Recognition of a bacterial single-stranded DNA-binding protein by a helical minibinder

A polar protein surface poses a problem of exchange. Its charged groups and exposed backbone are already well served by water, and a binder must offer something at least as good for each group it covers. The site considered here, on a single-stranded DNA-binding protein from Pseudomonadaceae, combines an acidic patch, a loop bearing arginine and methionine, and a helix with both aromatic and charged side chains. All complexes described are models, and every binding outcome is a prediction drawn from them, not a measurement.

Target sequence: MQAQNPSSSAVEASTPPNIKRYLVKETWKEYEVTLEVNHDVLTQEIASMINGFWSNASDRLAAENGDVIRTVIRLFGQTMIYRMLSEGGASFSITTKNRMTGEHPGPFWTEDIHNEEGWGGTEPGPYGVCGIRVIAADVDAPGYDDVELVEVSNA

Starting binder, 70 residues: GVEEVRRAYEEGMRELDAEHYEAKKPLKAAKRAGASEEEILDAEENVVDVEYVKRQLRLAYEAVLRANGQ

Predicted complex (target, then binder):
């Protein structure tokens, strides 16, 4: 009977998680993050609380035609891109690993947002209270070689 | 003192920012050249390694500031 506790076949859940993936992409520079959302956690009630914590909640909600779940997913993505840019960018796929830990880099970016006021915290990971995590990113902050100096005329 | 810790942090972060910039160059080059998924993944891991060290340095510094009422 001890052999029936395998890591895979005996654990097929009768209530699989309602997990969906979303791409949040910045329109002009094409910065993008891929988010994974547990919709059993990110409920209407949780999403309303998160959206209402931040200023301009009604404007964001109107932009998503009253869909507060989409509003919060989009807001998380926008917040994540901003955070990644402030750190010089982030670029990783679903399979990328930090060689020092053997772990995917997504959780440490996710934790930064989870622990911001209004997002509810990382517990009980990995989706936190908000039900959202980042699993891939292509946010390439420009370096010195990516810009050029051009003198412009004085009015 | 806290000021000496701040200077060490700033110096360490400047060095890590330079490493981060240099690690991103091969990744950009590999993507532009259409390199294999394995080459791109290897370049990504080099960038991620630097980003991890930068994060650990920042968290350590912030912990010192909290311990000193900052």
């Amino acid at each position: 009977m001890q052999a029936q506790n395998p890591s895979s076949s005996a654990v097929e859940a009768s209530t699989p998680p309602n997990i969906k993936r979303y791409l949040v992409k910045e329109t002009w520079k094409e910065y993008e993050v891929t988010l994974e959302v547990n919709h059993d956690v990110l409920t209407q009630e949780i999403a309303s609380m998160i959206n209402g914590f931040w200023s301009n909640a009604s404007d964001r909600l109107a932009a998503e035609n009253g869909d507060v779940i989409r509003t919060v997913i989009r807001l998380f993505g926008q917040t994540m891109i901003y955070r990644m840019l402030s750190e010089g960018g982030a670029s990783f796929s679903i399979t990328t690993k930090n060689r020092m830990t053997g772990e995917h880099p997504g959780p440490f970016w996710t934790e930064d947002i989870h622990n911001e006021e209004g997002w509810g915290g990382t517990e009980p990971g990995p989706y936190g209270v908000c039900g959202i995590r980042v699993i891939a990113a292509d946010v390439d902050a420009p370096g010195y070689d990516d810009v050029e100096l051009v003198e412009v005329s004085n009015a | 003192g806290v000021e000496e810790v701040r200077r060490a942090y700033e110096e360490g972060m400047r060095e890590l920012d330079a490493e981060h910039y240099e690690a991103k160059k091969p990744l950009k080059a590999a993507k532009r050249a259409g390199a294999s998924e394995e080459e791109i993944l290897d370049a990504e891991e080099n960038v991620v390694d630097v980003e991890y060290v930068k994060r650990q340095l920042r968290l350590a510094y912030e912990a010192v500031l909290r311990a000193n009422g900052q």

In the starting model, the binder's first helix faces the target's acidic D138, D140, D145 and D146. The second runs past the target's F92, the loop from T96 to T101, and F108. Each variant is built on and compared with the reference, the best design so far, which is initially this starting binder.

The first variant combines K24→Q, K31→R and E44→S. The binder's K24 hydrogen-bonds to the backbone of target G88, K31 forms a salt bridge with target D138, and E44 lies against target F92 while hydrogen-bonding to T96. The variant ranks lower. Its complex cannot be modeled with confidence, so the new contacts are unknown and no single substitution can be blamed.

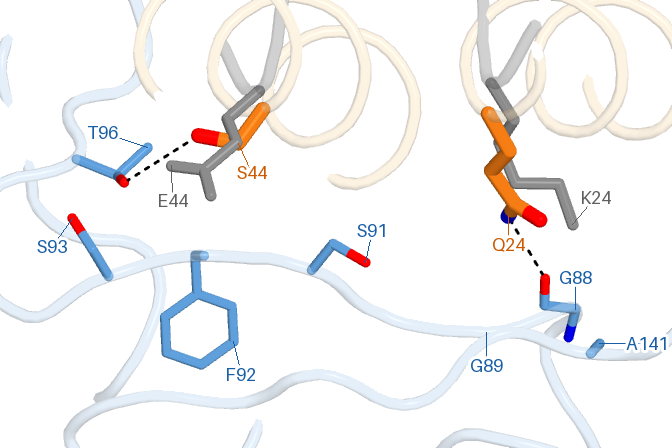
The binder's E44→S and K24→Q near target G88, F92 and T96, with old side chains in gray, new ones in orange and target residues in blue. Only one of the repeated predictions is pictured each time, with dashes for its possible hydrogen bonds; the text follows the consensus of the predictions, so the two can differ.

K28→R and K31→R are next paired with Y52→E. The lysines bridge to the target's aspartates, K28 to D140 and D146 and K31 to D138, while Y52 rests on target N98, M100 and T101. The predicted effect is negative, and the binder's placement is uncertain. Both arginines preserve charge, so trading an aromatic ring for a carboxylate is a plausible cause, though it is not tested alone.

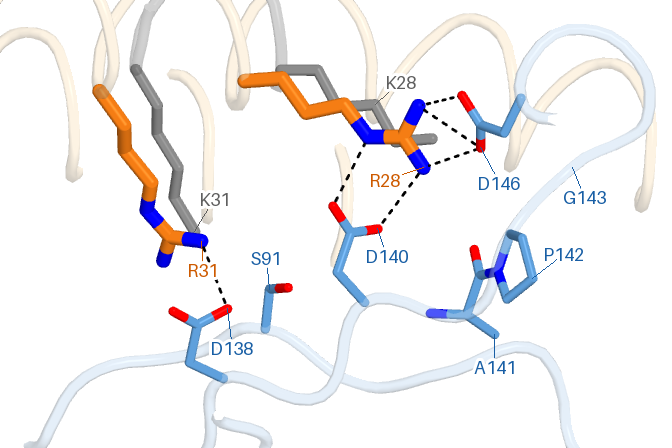
The binder's K28→R and K31→R beside target D138, D140 and D146.

E44→Q, E45→F and N46→T alter consecutive positions on the second helix. E44 touches target F92 and T96, while E45 makes a salt bridge and N46 a hydrogen bond with target R99. The calculation disfavors the set and yields no reliable arrangement. Removing negative charge near the arginine may contribute.

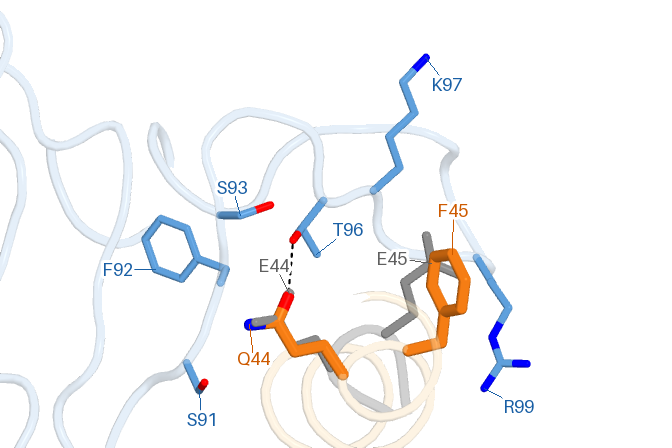
The binder's E44→Q and E45→F near target F92, T96 and R99.

K28→Y with E44→L replaces the lysine facing target D140 and D146 and the glutamate on target F92 and T96. This variant ranks far lower, with no dependable model of the complex. Leucine might suit the phenylalanine but cannot hydrogen-bond to the threonine, and tyrosine cannot form a salt bridge. Either loss could matter.

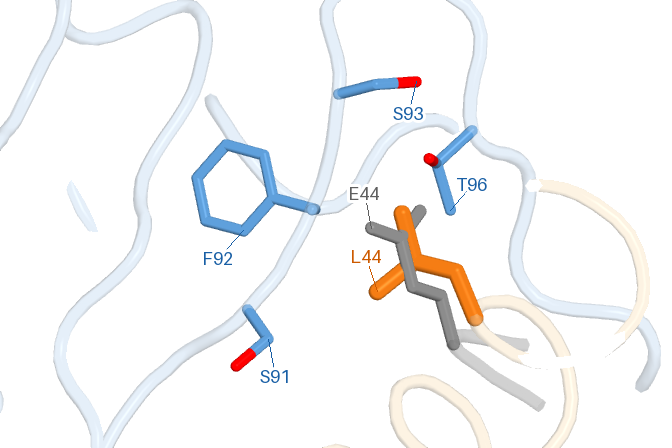
The binder's E44→L beside target S91, F92, S93 and T96.

G12→A adds a methyl group to the first helix, at a position with no persistent target contact. The predicted effect is neutral, and the reference stands. Alanine also stays clear of the target, and its greater preference for helices brings no evident benefit.

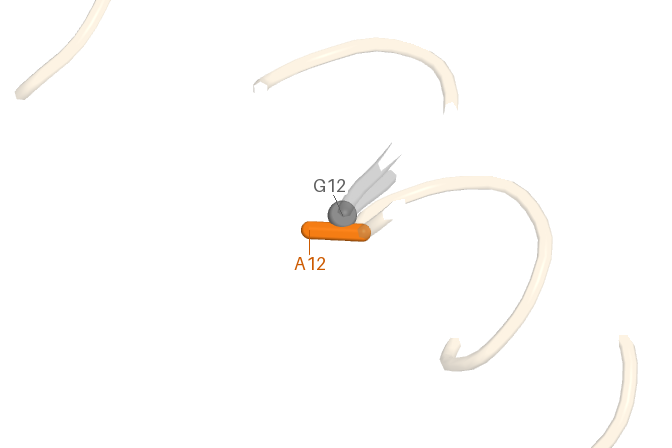
The binder's G12→A, with no target residue near enough to draw.

K31→R and E44→S now appear as a pair, changing the binder's partner for target D138 and its contact with target F92 and T96. The pair is disfavored by the calculation, and the binding geometry is unresolved. The first variant's decline therefore need not have involved K24→Q. Serine may be too short at position 44, or arginine may fit poorly at 31.

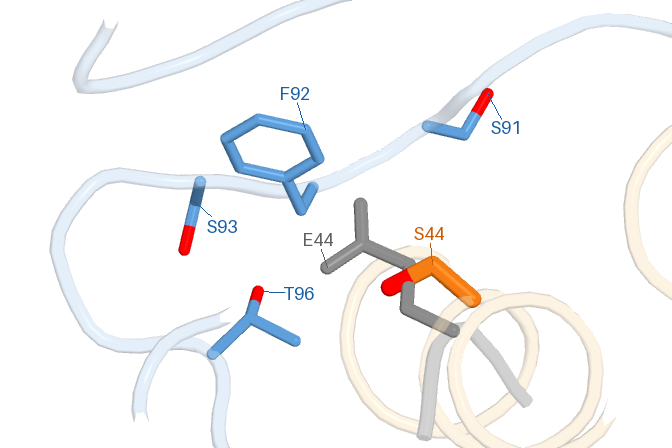
The binder's E44→S near target F92 and T96.

K25→Y replaces a binder lysine that only grazes target D145. The rank is essentially unchanged, and the substitution is not kept. Tyrosine makes no lasting contact, which suggests that this peripheral position contributes little.

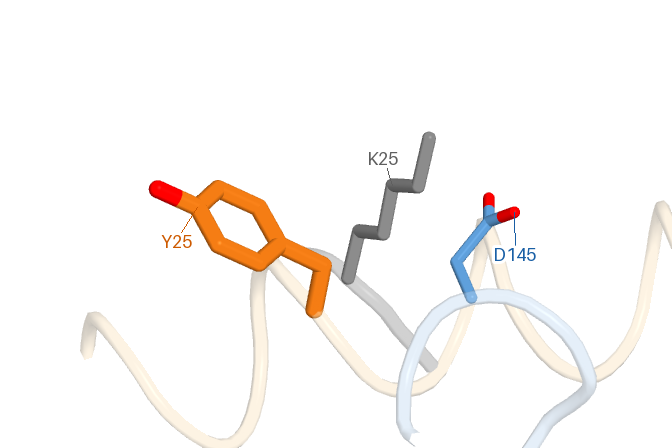
The binder's K25→Y near target D145.

L27→V and E51→F change two lightly engaged residues: L27 brushes target S91, and E51 brushes target G89, A90, S91 and W109. The predicted effect is negative. No trustworthy complex emerges to explain it, although a phenyl ring could crowd the target's backbone and valine is less suited to a helix than leucine.

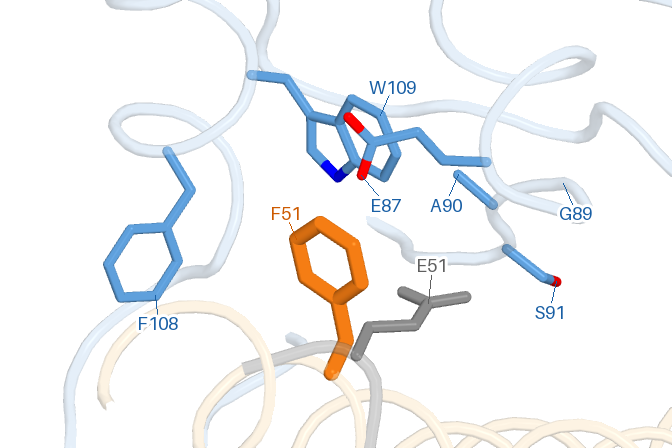
The binder's E51→F among target G89, A90, S91 and W109.

K31→F changes only the lysine that pairs with target D138. It ranks lower, and the model leaves the binder's position in doubt. Loss of the salt bridge is a likely reason. Since both variants and combinations containing arginine here also decline, charge alone may not suffice, though arginine is never tested separately.

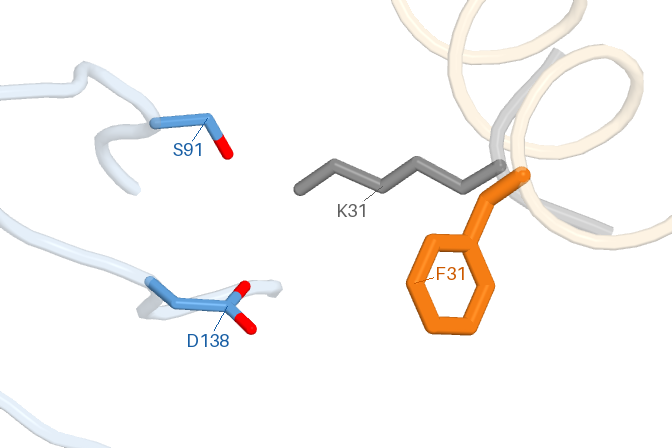
The binder's K31→F beside target S91 and D138.

L41→V shortens a side chain of the second helix that rests on target T96. The calculation favors it, and it becomes the reference. Valine only skims target S93, T95 and T96, but the binder's E44 now presses against target S91, and E45 lies along target K97 and hydrogen-bonds to its backbone. The smaller residue probably lets its neighbors settle closer to the loop.

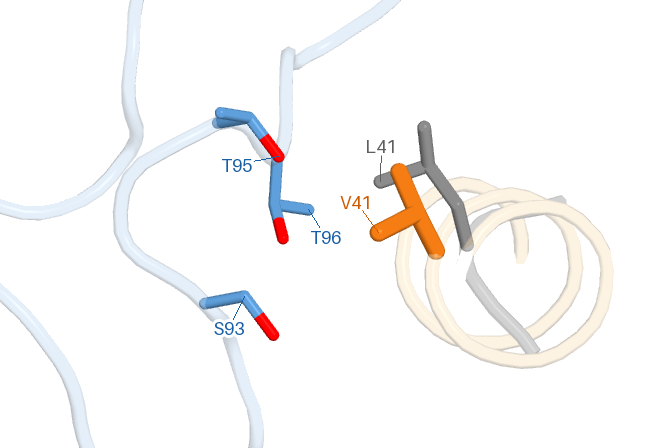
The binder's L41→V near target S93, T95 and T96.

D49→E and E51→Q follow. D49 lies against target R99 and hydrogen-bonds to its backbone, while E51 has only glancing contact around target G89 and W109. The predicted effect is strongly positive, and both substitutions pass into the new reference. The longer E49 rests on target M100, and Q51 hydrogen-bonds to the backbone of target E87 and G89. An amide can donate hydrogen bonds to backbone carbonyls, as a carboxylate cannot, which may explain part of the gain. The binder's E44 also gains a hydrogen bond to target S91, while Y21 loses contact with target G143 and K24 with target D140 and A141.

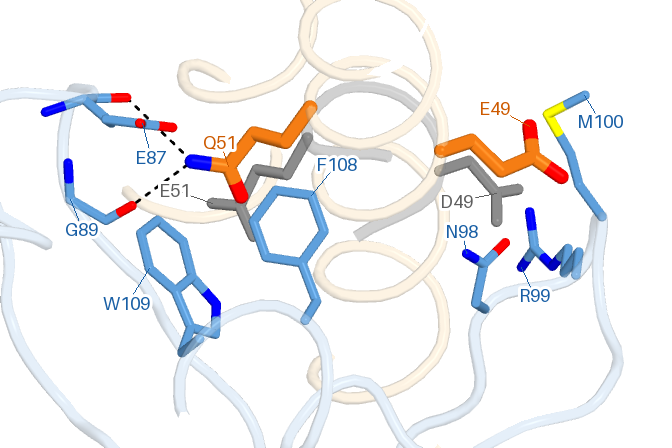
The binder's E51→Q and D49→E with target E87, G89, R99 and M100.

K28→R is now combined with R55→M. K28 engages target D140, D146 and the backbone of A141. R55 bridges to target E87 and D112, lies on F108 and hydrogen-bonds to its backbone, though it also sits near the like-charged R83. The variant ranks lower. R28 reproduces the lysine's contacts, whereas M55 keeps only the packing on F108. The lost polar interactions at position 55 are thus the likelier cause, despite new hydrogen bonds from the binder's E44 to target S93.

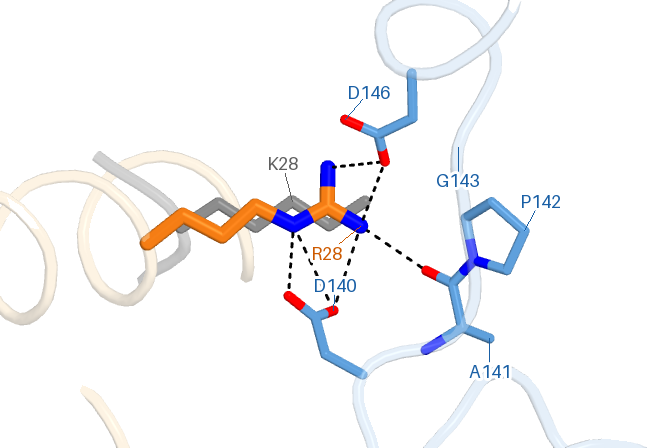
The binder's K28→R beside target D140, A141 and D146.

E45→W replaces a glutamate that lies along target K97 and R99, bonding to the backbone of the first and the charged group of the second. It is disfavored by the calculation. Tryptophan spreads over target K97, N98, E103, H104 and P105 but makes neither polar interaction, and the binder's D42 and N46 lose their hydrogen bonds to R99. The broader contact apparently fails to repay the disruption around the arginine.

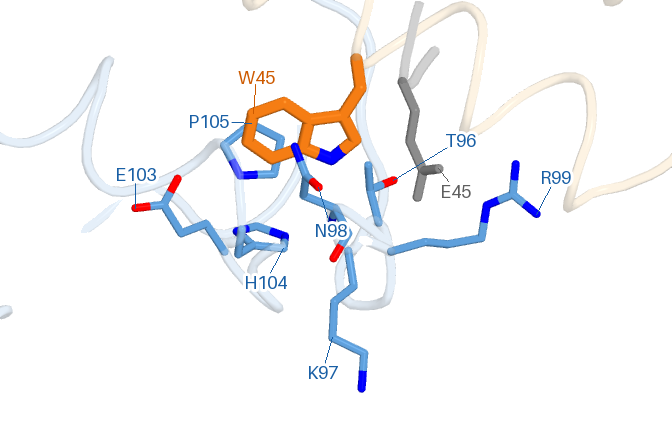
The binder's E45→W near target K97, R99, H104 and P105.

L27→K puts a charge where leucine makes slight contact with target S91. The predicted effect is strongly negative. Yet the lysine packs against S91 and forms a salt bridge with target D140, so the contacts do not explain the result. Leucine may help hold the binder's helices together, or the new charge may be costly to bury.

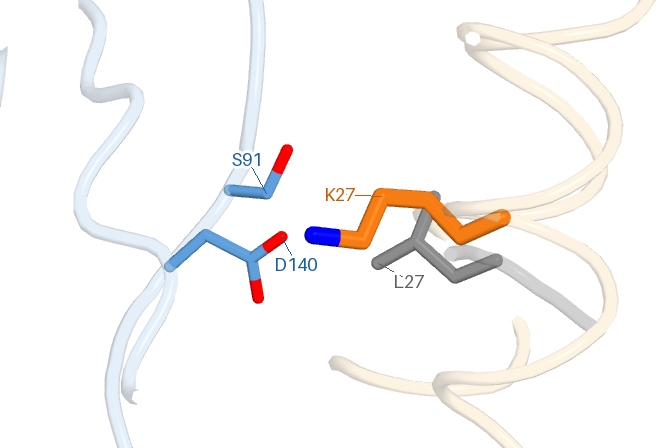
The binder's L27→K beside target S91 and D140.

E49→D shortens the side chain resting on target M100, restoring the starting residue while retaining Q51. This variant ranks lower. Aspartate returns to target R99, with a salt bridge and a backbone hydrogen bond, but gives up the methionine. The comparison isolates a benefit of glutamate, probably the reach and nonpolar surface of its extra methylene group.

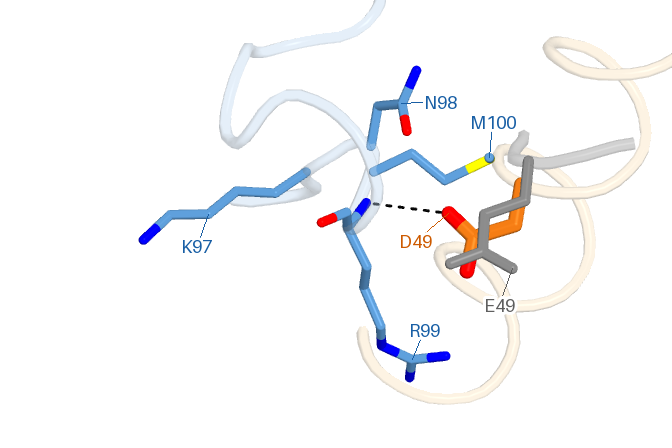
The binder's E49→D near target R99 and M100.

E45→K and Q51→K replace the glutamate engaging target K97 and R99 and the glutamine bonded to the backbone of target E87 and G89. The calculation strongly disfavors the pair and finds no convincing placement. Charge reversal beside the basic loop is a likely liability, although lysine at position 51 may share the responsibility.

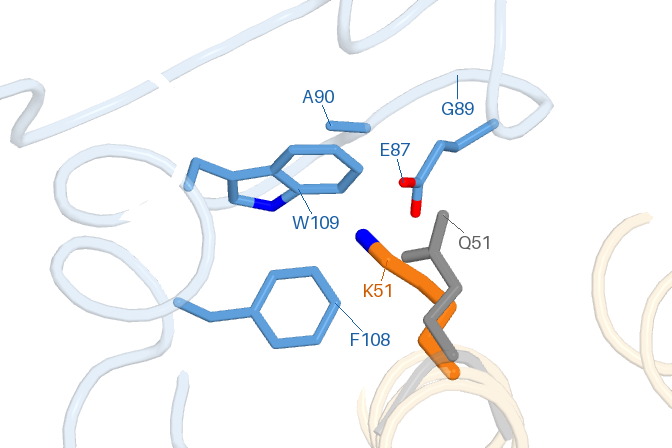
The binder's Q51→K, laid onto the reference pose, near target E87, G89 and W109.

K28→L, N46→D and R58→K are made together. K28 binds target D140, D146 and the A141 backbone, N46 hydrogen-bonds to target R99, and R58 lies near the positive target R83. The variant ranks higher and becomes the reference with all three substitutions. L28 rests on D140, which gains a salt bridge from the binder's K31. D46 pairs with R99, and K58 has no regular target contact, while the binder's R55 loses its hydrogen bond to the F108 backbone. Better charge matching at R99 and less repulsion at R83 may both help, but the credit cannot be divided. Position 28 evidently need not be charged in this setting.

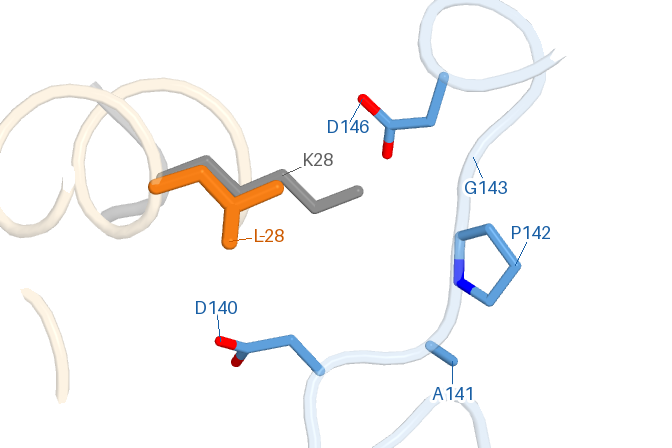
The binder's K28→L beside target D140, A141 and D146.

L59→K changes a residue of the second helix that has no sustained contact with the target. The calculation is indifferent, and the reference is retained. Lysine likewise finds no partner, consistent with a position outside the interface.

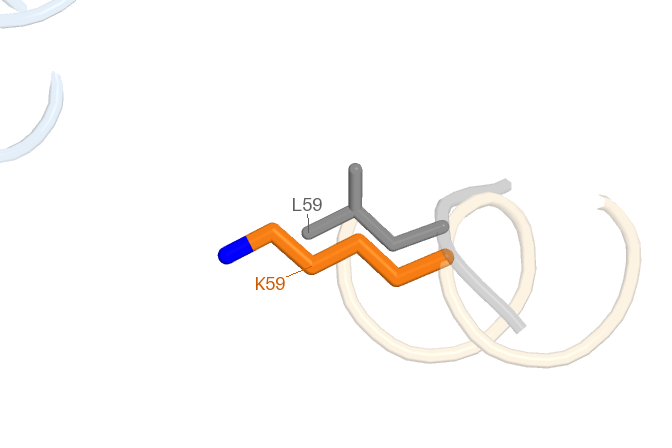
The binder's L59→K, with no target residue within drawing range.

The best design overall carries K28→L, L41→V, N46→D, D49→E, E51→Q and R58→K. It ranks far higher than the starting binder, and its interface is predicted with confidence.

Final binder sequence: GVEEVRRAYEEGMRELDAEHYEAKKPLLAAKRAGASEEEIVDAEEDVVEVQYVKRQLKLAYEAVLRANGQ

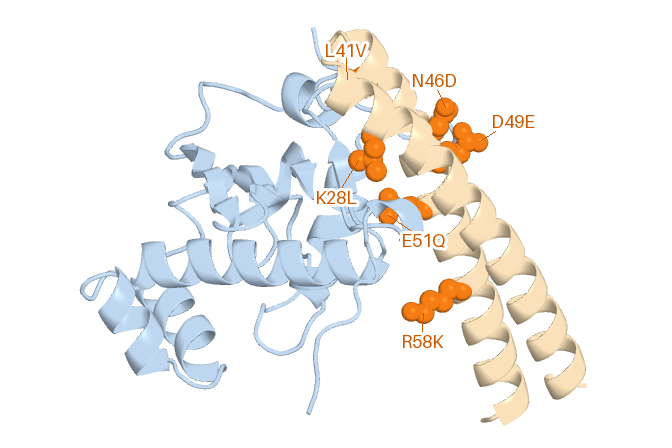
The final complex, with the target in pale blue, the binder in pale orange and side chains that differ from the start as orange spheres.

The predictions favor a binder whose second helix follows the target's loop closely. Acidic residues at binder positions 42, 45 and 46 surround target R99, and the compact V41 appears to leave room for E44 to meet target S91, F92 and T96. The binder's V48 covers target N98 and P105, while E49, Y52 and V53 gather around target M100. Binder position 51 appears suited to an amide that bonds to the target's backbone, and position 55 to an arginine that lies on target F108 and pairs with D112.

On the first helix, the models favor lysine at 31, facing target D138 and D140, and leucine at 27, while accepting leucine at 28. The binder's Y21, K24 and R32 add polar contacts with target D145, G88 and D146, respectively. Substitutions to avoid on these predictions are an aromatic residue at 31 or 45, lysine at 27 and the shorter acid at 49. Replacing E44, Y52 or R55, or putting positive charge at 45, also looks unpromising, though that evidence comes only from combined substitutions.